Target, an SOS response-associated peptidase family protein from an unclassified Vibrio (possibly one domain of it): MNIIDDPLAEAVSAALGLRFFAKTNSNLCPSQQVSVVGRTDYSMHQFELLWGVKPSWANRVIINAQAESVASKPTFSASYISHRVVVPCSGWYEWKEEKGSKQKYLFSDIEDKPLYMAGIALANNQNMVTLTTQPNLQCAAIHHRMPLLLKDSDVDSWLCGSVVQANALLALPYQRELNITTSDPLPQQGFLF

Starting design, a 63-residue minibinder: SLEELKRELEEMMKEYEEVYKKKGGDPDDDFEDMIQFIWGAETEEQLRSLYEFIAEAFEALLQ

The predicted pose of the binder on its target:
């Protein structure tokens, strides 16, 4: 994930009506702490959770939950019912193999507004996983999955709403235009070859 | 070097995935995504954190 404090923290604070603090990390990865917004009682609060979980019964690492099954899988269903979170971020990365090398792509809002990744908290609110979904037309050219992104107007329903309201959000395609840039230079070409 | 550590950790992740599949597991997208995060790491500290995250789960799988 890409986290750029200015303007992310101010924009998120204004949009969600809380004081949100972000630490710049242009390459936030699993095993690191991530700033999320969750619900405590009747209001939104910021939490610092570890991205990823290693459940003792699964013998694997888990960093994502698929939106298509999050409500029904035993690993996730209790957290989905009562521990939904969002990850405010400036963007995220995908890699695509092209001509024997991996090309890195950065996805962000076309107007540099915050993105809100849906997630759930696990392991007694110490860890979190992000939700993934089918890519929209824009993202499908690069990767076969994308994060489940919420509009800022839907964040309250996701965090504080009923399971029925959350279920409706699992099926919504993200339709705002994204900016897609490559951060790695393409190989230089020579007309002599 | 950072690139040598990335290759070593990617190889461990591939071995882990192979053993997990042989034991009937479905790696889904998470194993592919972990390999991409390994290649995206920019510091040895990030790679150490990823290593510790993966190694504990892989050791448990081998028991």
């Amino acid at each position: 994930m890409n986290i750029i404090d200015d303007p992310l923290a101010e924009a998120v604070s204004a949009a969600l009506g809380l004081r949100f603090f972000a630490k710049t990390n242009s390459n936030l990865c699993p095993s690191q702490q991530v700033s999320v917004v969750g619900r405590t009682d009747y209001s939104m609060h910021q939490f610092e959770l570890l991205w990823g979980v290693k459940p003792s019964w699964a013998n694997r690492v888990i960093i994502n939950a698929q939106a298509e099954s999050v409500a029904s899988k035993p690993t996730f269903s209790a957290s989905y019912i009562s521990h939904r979170v969002v990850v405010p971020c400036s963007g995220w990365y995908e890699w695509k193999e092209e001509k024997g090398s991996k090309q890195k792509y950065l996805f962000s809002d076309i107007e540099d507004k915050p993105l809100y990744m849906a997630g759930i908290a696990l392991a007694n609110n110490q860890n979190m996983v992000t939700l993934t979904t089918q890519p929209n037309l824009q993202c499908a050219a690069i990767h076969h999955r994308m994060p489940l992104l919420l509009k800022d107007s839907d964040v309250d329903s996701w965090l504080c709403g009923s399971v029925v309201q959350a279920n409706a959000l699992l099926a919504l395609p993200y339709q705002r235009e994204l900016n897609i840039t490559t951060s790695d230079p393409l190989p230089q070409q020579g007309f002599l070859f | 070097s950072l690139e040598e550590l990335k290759r070593e950790l990617e190889e461990m992740m591939k071995e882990y995935e192979e053993v997990y599949k042989k034991k009937g597991g479905d790696p889904d997208d998470d194993f592919e995504d972990m390999i991409q995060f390994i290649w995206g790491a920019e510091t040895e500290e990030q790679l150490r954190s990823l290593y510790e995250f993966i190694a504990e789960a892989f050791e448990a799988l081998l028991q």

The site combines the target's Asn27 to Ser31 stretch, a loop from Asn59 to Ile63, and nearby residues including Trp51, Lys54, Asn64 and Trp95. The binder meets it with three helices and their connecting loops. All structures and outcomes here come from computation, not experiment.

## Variant 1

Phenylalanine 31 to glutamine is paired with glutamine 46 to aspartate. In the starting design, Phe31 rests against target Arg60, and Gln46 hydrogen-bonds to target Asn27.

The result is a predicted loss. Gln31 only grazes target Arg60 and Val61, and Asp46, perhaps too short to reach Asn27, has no stable contact. Either mutation could be responsible.

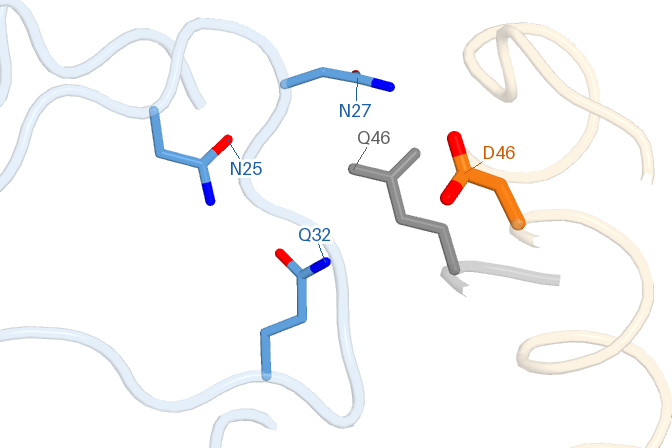
Glutamine 46 to aspartate near target Asn25, Asn27 and Gln32, with the old side chain gray, the new one orange and target residues blue. In every panel, a dashed line is a polar contact in that particular model; some don't hold up in repeat predictions, and the text doesn't count them.

## Variant 2

This variant changes aspartate 29 to phenylalanine, aspartate 33 to serine and phenylalanine 53 to tyrosine. Asp29 bonds to target His144 and Arg145, and Asp33 to target Asn64. Phe53 lies against target Ser31, Gly52 to Lys54, Val61 and Ile63.

A predicted loss follows, and the binder shifts. Ser33 keeps the Asn64 bond, but Phe29 trades its polar contacts for packing on Arg60, and Tyr53 retains only Lys54 and Val61. The added hydroxyl may suit this largely nonpolar patch poorly.

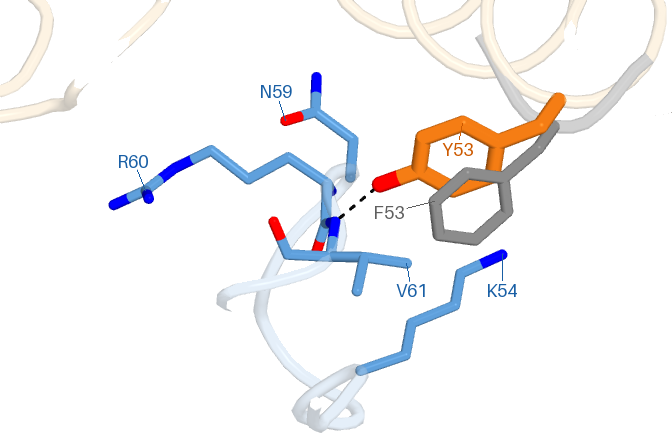
Phenylalanine 53 to tyrosine near target Lys54, Asn59, Arg60 and Val61, with the old binder laid onto the new pose.

## Variant 3

The mutations are proline 27 to lysine and aspartate 28 to alanine. Pro27 brushes target Arg60, with which Asp28 forms a salt bridge.

The prediction is essentially unchanged, and the starting design remains the current lead. Lys27 finds no lasting partner, while Ala28 packs against Arg60. The lost salt bridge may be dispensable because binder Asp30 also pairs with that arginine.

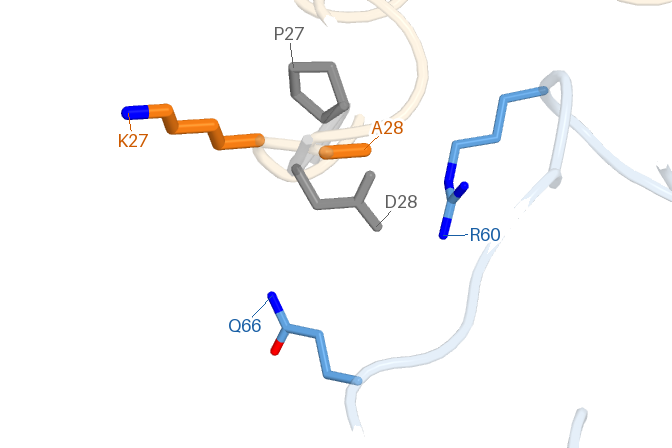
Aspartate 28 to alanine and proline 27 to lysine, with target Arg60 and Gln66.

## Variant 4

Three mutations come together: aspartate 30 to tyrosine, methionine 34 to tryptophan and alanine 57 to histidine. Asp30 pairs with target Arg60 and hydrogen-bonds to Asn64 and the Ile63 backbone. Met34 contacts target Pro30 and Ile63, and Ala57 target Lys54 and Arg60.

They give a predicted loss and a shifted pose. All three new rings reach target Val61, but Tyr30 lacks the aspartate's salt bridge and its bonds to Ile63 and Asn64. Added bulk probably compensates poorly for that network.

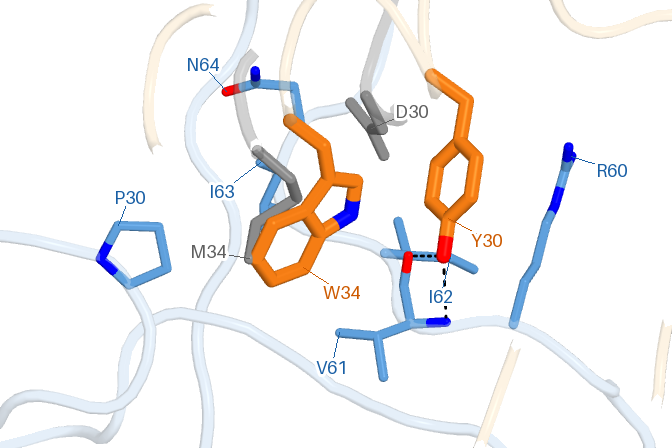
Aspartate 30 to tyrosine and methionine 34 to tryptophan, with target Pro30 and Arg60 to Asn64.

## Variant 5

The sole mutation is leucine 61 to alanine. Leu61, near the end of the third helix, packs against target Asn59.

This yields a predicted gain and becomes the current lead. Ala61 hardly reaches Asn59. Elsewhere, binder Asp28 gains a salt bridge to target Lys73, while binder Glu56 loses one to target Lys54. A smaller residue may let the helix settle beside the polar loop, although the contacts offer no clear explanation.

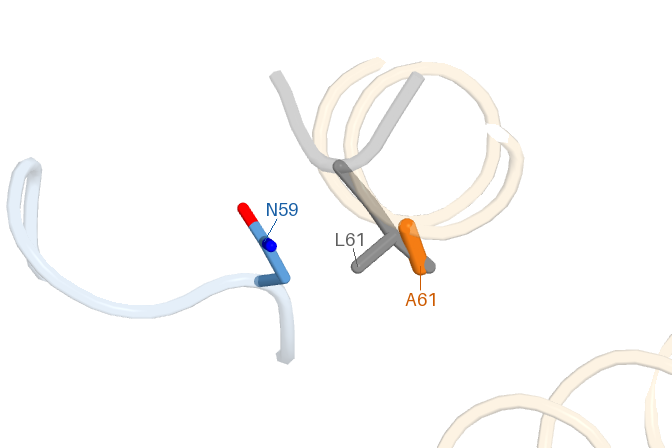
Leucine 61 to alanine beside target Asn59.

## Variant 6

Tyrosine 20 to glutamine accompanies phenylalanine 31 to asparagine. Both original rings lean on target Arg60.

The predicted loss is large. Gln20 has no persistent contact, and Asn31 instead hydrogen-bonds to the target's Val61 backbone. Aromatic rings pack well against arginine's long, flat-ended side chain, so removing both plausibly costs more than one bond returns.

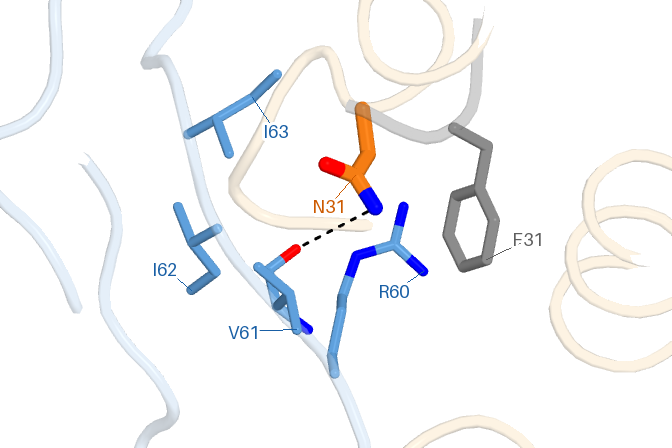
Phenylalanine 31 to asparagine, with target Arg60 to Ile63.

## Variant 7

This variant carries phenylalanine 31 to glutamate, glycine 40 to glutamine and isoleucine 54 to alanine. In the current lead, Phe31 contacts target Arg60, the Gly40 backbone bonds to target Asn27, and Ile54 touches target Val61.

Together they produce a large predicted loss. Gln40 keeps the backbone bond and adds contacts with target Leu28, Cys29 and Tyr93, but Glu31 scarcely meets Arg60 and Ala54 loses contact. Reduced nonpolar packing, or the replacement of glycine, may outweigh the additions.

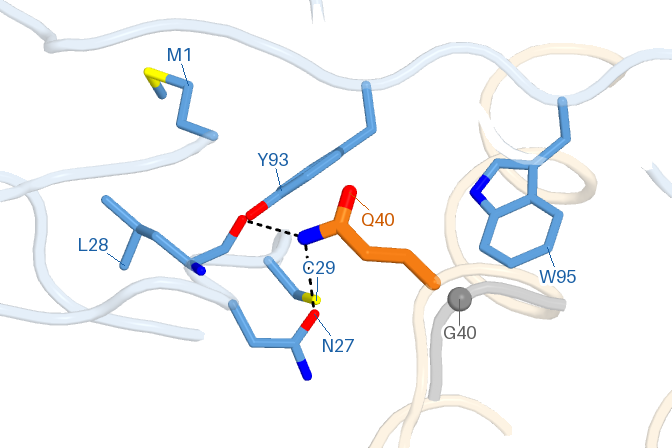
Glycine 40 to glutamine among target Met1, Asn27, Leu28, Cys29, Tyr93 and Trp95.

## Variant 8

Here the mutations are aspartate 30 to asparagine, phenylalanine 31 to glutamate and glutamine 46 to leucine. Asp30 engages target Arg60 and Ile62 to Asn64, Phe31 adjoins Arg60, and Gln46 bonds to target Asn27.

The outcome is a large predicted loss, with no reliable placement of the binder and hence no contacts to interpret. Removing a charge, a ring and a hydrogen-bonding amide may weaken both ends of the interface at once.

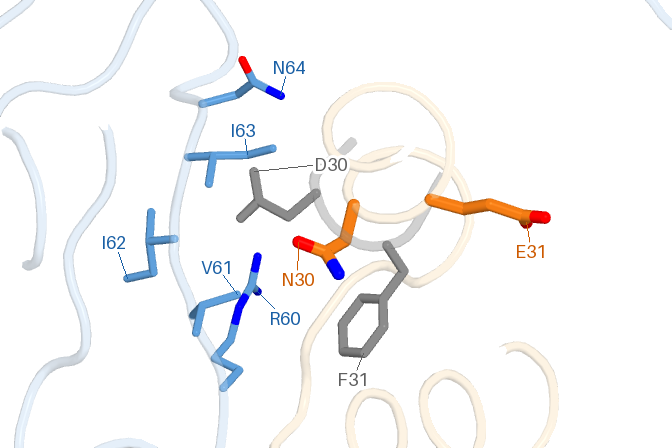
Aspartate 30 to asparagine and phenylalanine 31 to glutamate near target Arg60 to Asn64, with the variant laid onto the earlier pose.

## Variant 9

Tryptophan 39 to tyrosine is combined with alanine 57 to glycine. Trp39 lies against target Lys102, and Ala57 against target Arg60.

A predicted gain makes this the current lead, carrying Ala61 forward. Tyr39 contacts target Trp95 as well as Lys102, while Gly57 skims target Pro55 and Ser56. Binder Tyr16 now packs on target Pro55 and Val61, though Phe31 loses its packing on Arg60. The smaller residues may allow a closer fit, but their contributions cannot be separated.

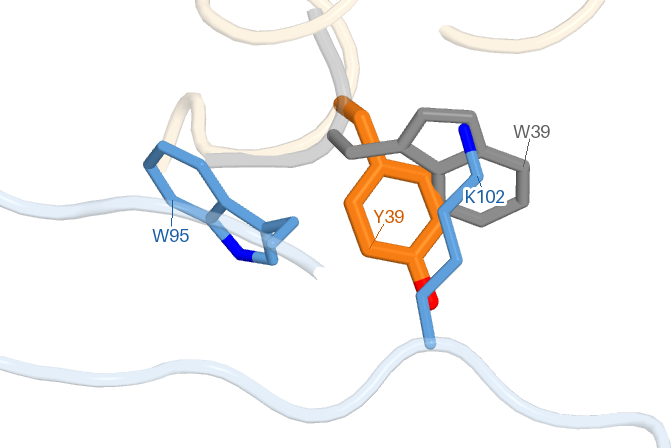
Tryptophan 39 to tyrosine, with target Trp95 and Lys102.

## Variant 10

The next mutations are phenylalanine 37 to tryptophan, glutamine 46 to serine and leucine 50 to isoleucine. Phe37 sits among target Cys29, Pro30, Trp51 and Ile63. Gln46 bonds to target Asn27, and Leu50 lightly touches target Pro30 and Ser31.

The variant shows a large predicted loss and a displaced pose. Trp37 contacts Pro30 and Ser31 but misses Trp51 and Ile63, and neither Ser46 nor Ile50 holds a contact. Tryptophan may be too large for this pocket, and serine too short for Asn27.

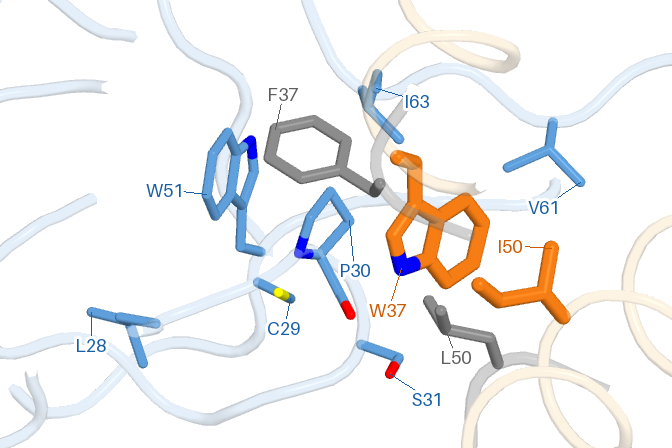
Phenylalanine 37 to tryptophan and leucine 50 to isoleucine, with target Leu28 to Ser31, Trp51, Val61 and Ile63.

## Variant 11

Glycine 40 to valine is tested alone. Gly40, at the end of the second helix, hydrogen-bonds through its backbone to target Asn27.

This one mutation brings a large predicted loss. Val40 packs on target Trp95, and the Asn27 bond disappears. Glutamine kept that bond in variant 7, also a predicted loss, so the position may depend on glycine's small size or backbone flexibility.

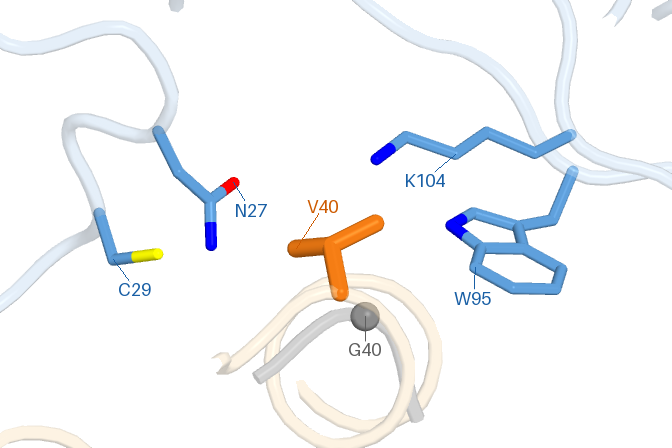
Glycine 40 to valine, with target Asn27, Cys29, Trp95 and Lys104.

## Variant 12

This variant combines proline 27 to phenylalanine, aspartate 30 to tyrosine and leucine 50 to proline. The Pro27 backbone bonds to target Arg60, Asp30 engages target Arg60 to Asn64, and Leu50 grazes target Pro30 and Ser31.

The predicted loss is large, and the binder's position is too uncertain to assign contacts. Tyrosine removes the charge that pairs with Arg60, and proline is likely to distort the third helix.

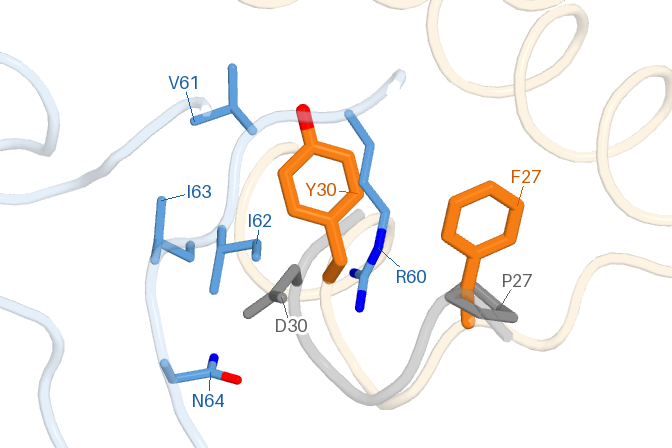
Aspartate 30 to tyrosine and proline 27 to phenylalanine, with target Arg60 to Asn64.

## Variant 13

The second helix receives methionine 34 to leucine, glutamine 36 to asparagine and phenylalanine 37 to histidine. Met34 contacts target Pro30 and Ile63, Gln36 target Trp95, and Phe37 target Cys29, Pro30, Trp51 and Ile63.

The combination delivers a predicted gain, and all three mutations enter the current lead. Leu34 preserves methionine's contacts, Asn36 adds a hydrogen bond to target Lys102, and His37 packs against Pro30, Trp51 and Trp95. A compact ring may fit well between the tryptophans, though no mutation can be credited individually.

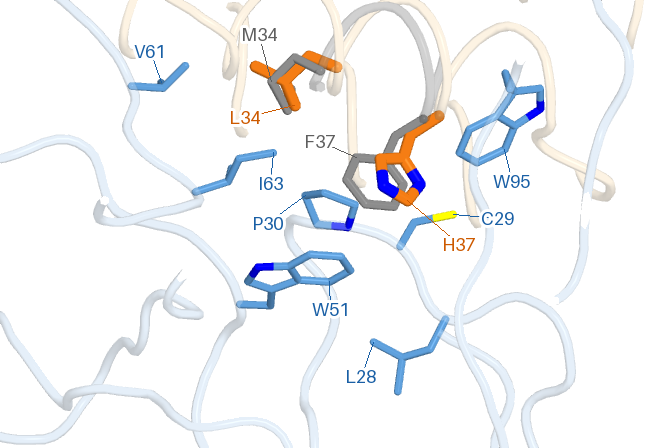
Phenylalanine 37 to histidine and methionine 34 to leucine, with target Leu28 to Pro30, Trp51, Val61, Ile63 and Trp95.

## Variant 14

Proline 27 to alanine and phenylalanine 31 to isoleucine join leucine 34 to methionine. Pro27 brushes target Arg60, Phe31 packs against it, and Leu34 meets target Pro30 and Ile63.

A large predicted loss results. Met34 keeps the same partners, whereas Ala27 and Ile31 lose touch with the target. Every variant replacing Phe31 fares worse, suggesting that its ring matters for packing or for the binder's fold, but it is never mutated alone.

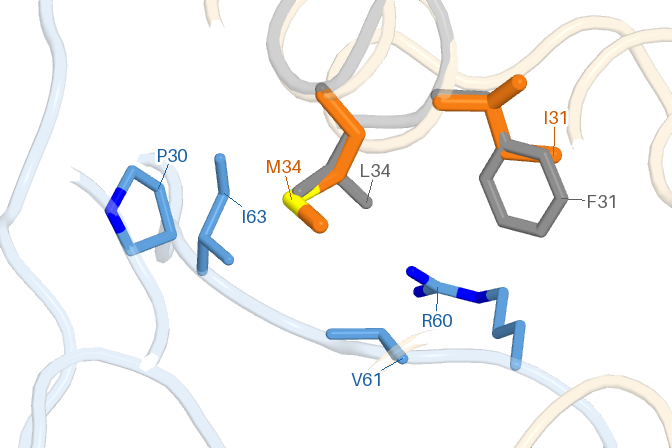
Leucine 34 to methionine and phenylalanine 31 to isoleucine, with target Pro30, Arg60, Val61 and Ile63.

## Variant 15

Glutamine 46 to leucine comes with phenylalanine 53 to valine. Gln46 bonds to target Asn27 and touches Cys29, while Phe53 spans target Ser31, Gly52, Val53, Val61 and Ile63.

The pair incurs a large predicted loss. Leu46 packs on target Cys29 and Gln32 but cannot supply the amide's hydrogen bonds. The binder's new valine reaches only target Val53 and Lys54, probably leaving the patch underfilled.

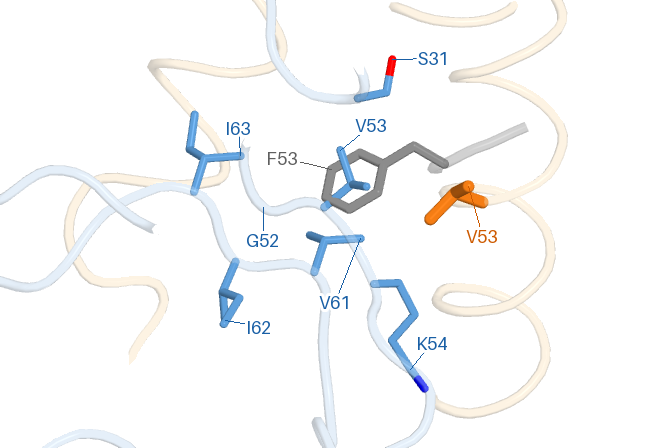
Phenylalanine 53 to valine, with target Ser31, Gly52 to Lys54 and Val61 to Ile63.

## Final design

Variant 13 is the best design overall, with a confidently modelled interface and a large predicted gain over the start. It carries Leu34, Asn36, His37, Tyr39, Gly57 and Ala61.

Final sequence: SLEELKRELEEMMKEYEEVYKKKGGDPDDDFEDLINHIYGAETEEQLRSLYEFIAEGFEAALQ

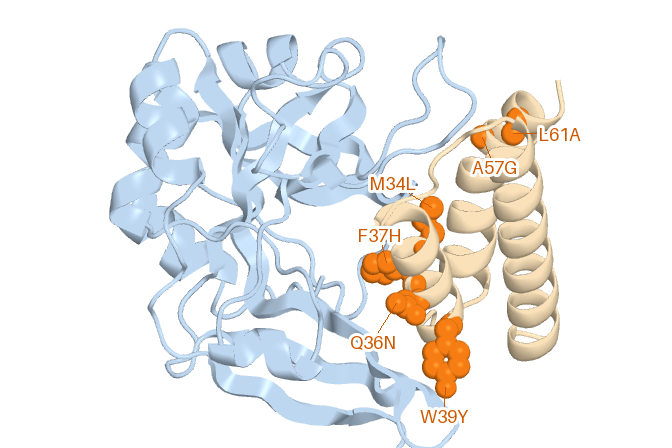
The final complex, with the target pale blue, the binder pale orange and side chains that differ from the start as orange spheres.

## What the target favors

Along the target's Arg60 to Asn64 stretch, the predictions favor a binder with Asp30 for its salt bridge and hydrogen bonds, and with Tyr20 and Phe31 beside the arginine. Asp28 appears less important. The patch around target Pro30, Trp51, Val61 and Ile63 suits binder Leu34, a modest ring such as His37, and Phe53. Target Asn27 is best met by binder Gly40 and the long amide of Gln46, and target Trp95 and Lys102 by binder Asn36 and Tyr39. Small residues are favored at binder positions 57 and 61.

The predictions disfavor tryptophan at binder positions 34 and 37, side chains at 40, proline within the third helix, and the replacements tried for Asp30, Phe31, Gln46 and Phe53. Only the preferences at 40 and 61 rest on single mutations; the others are inferred from combinations.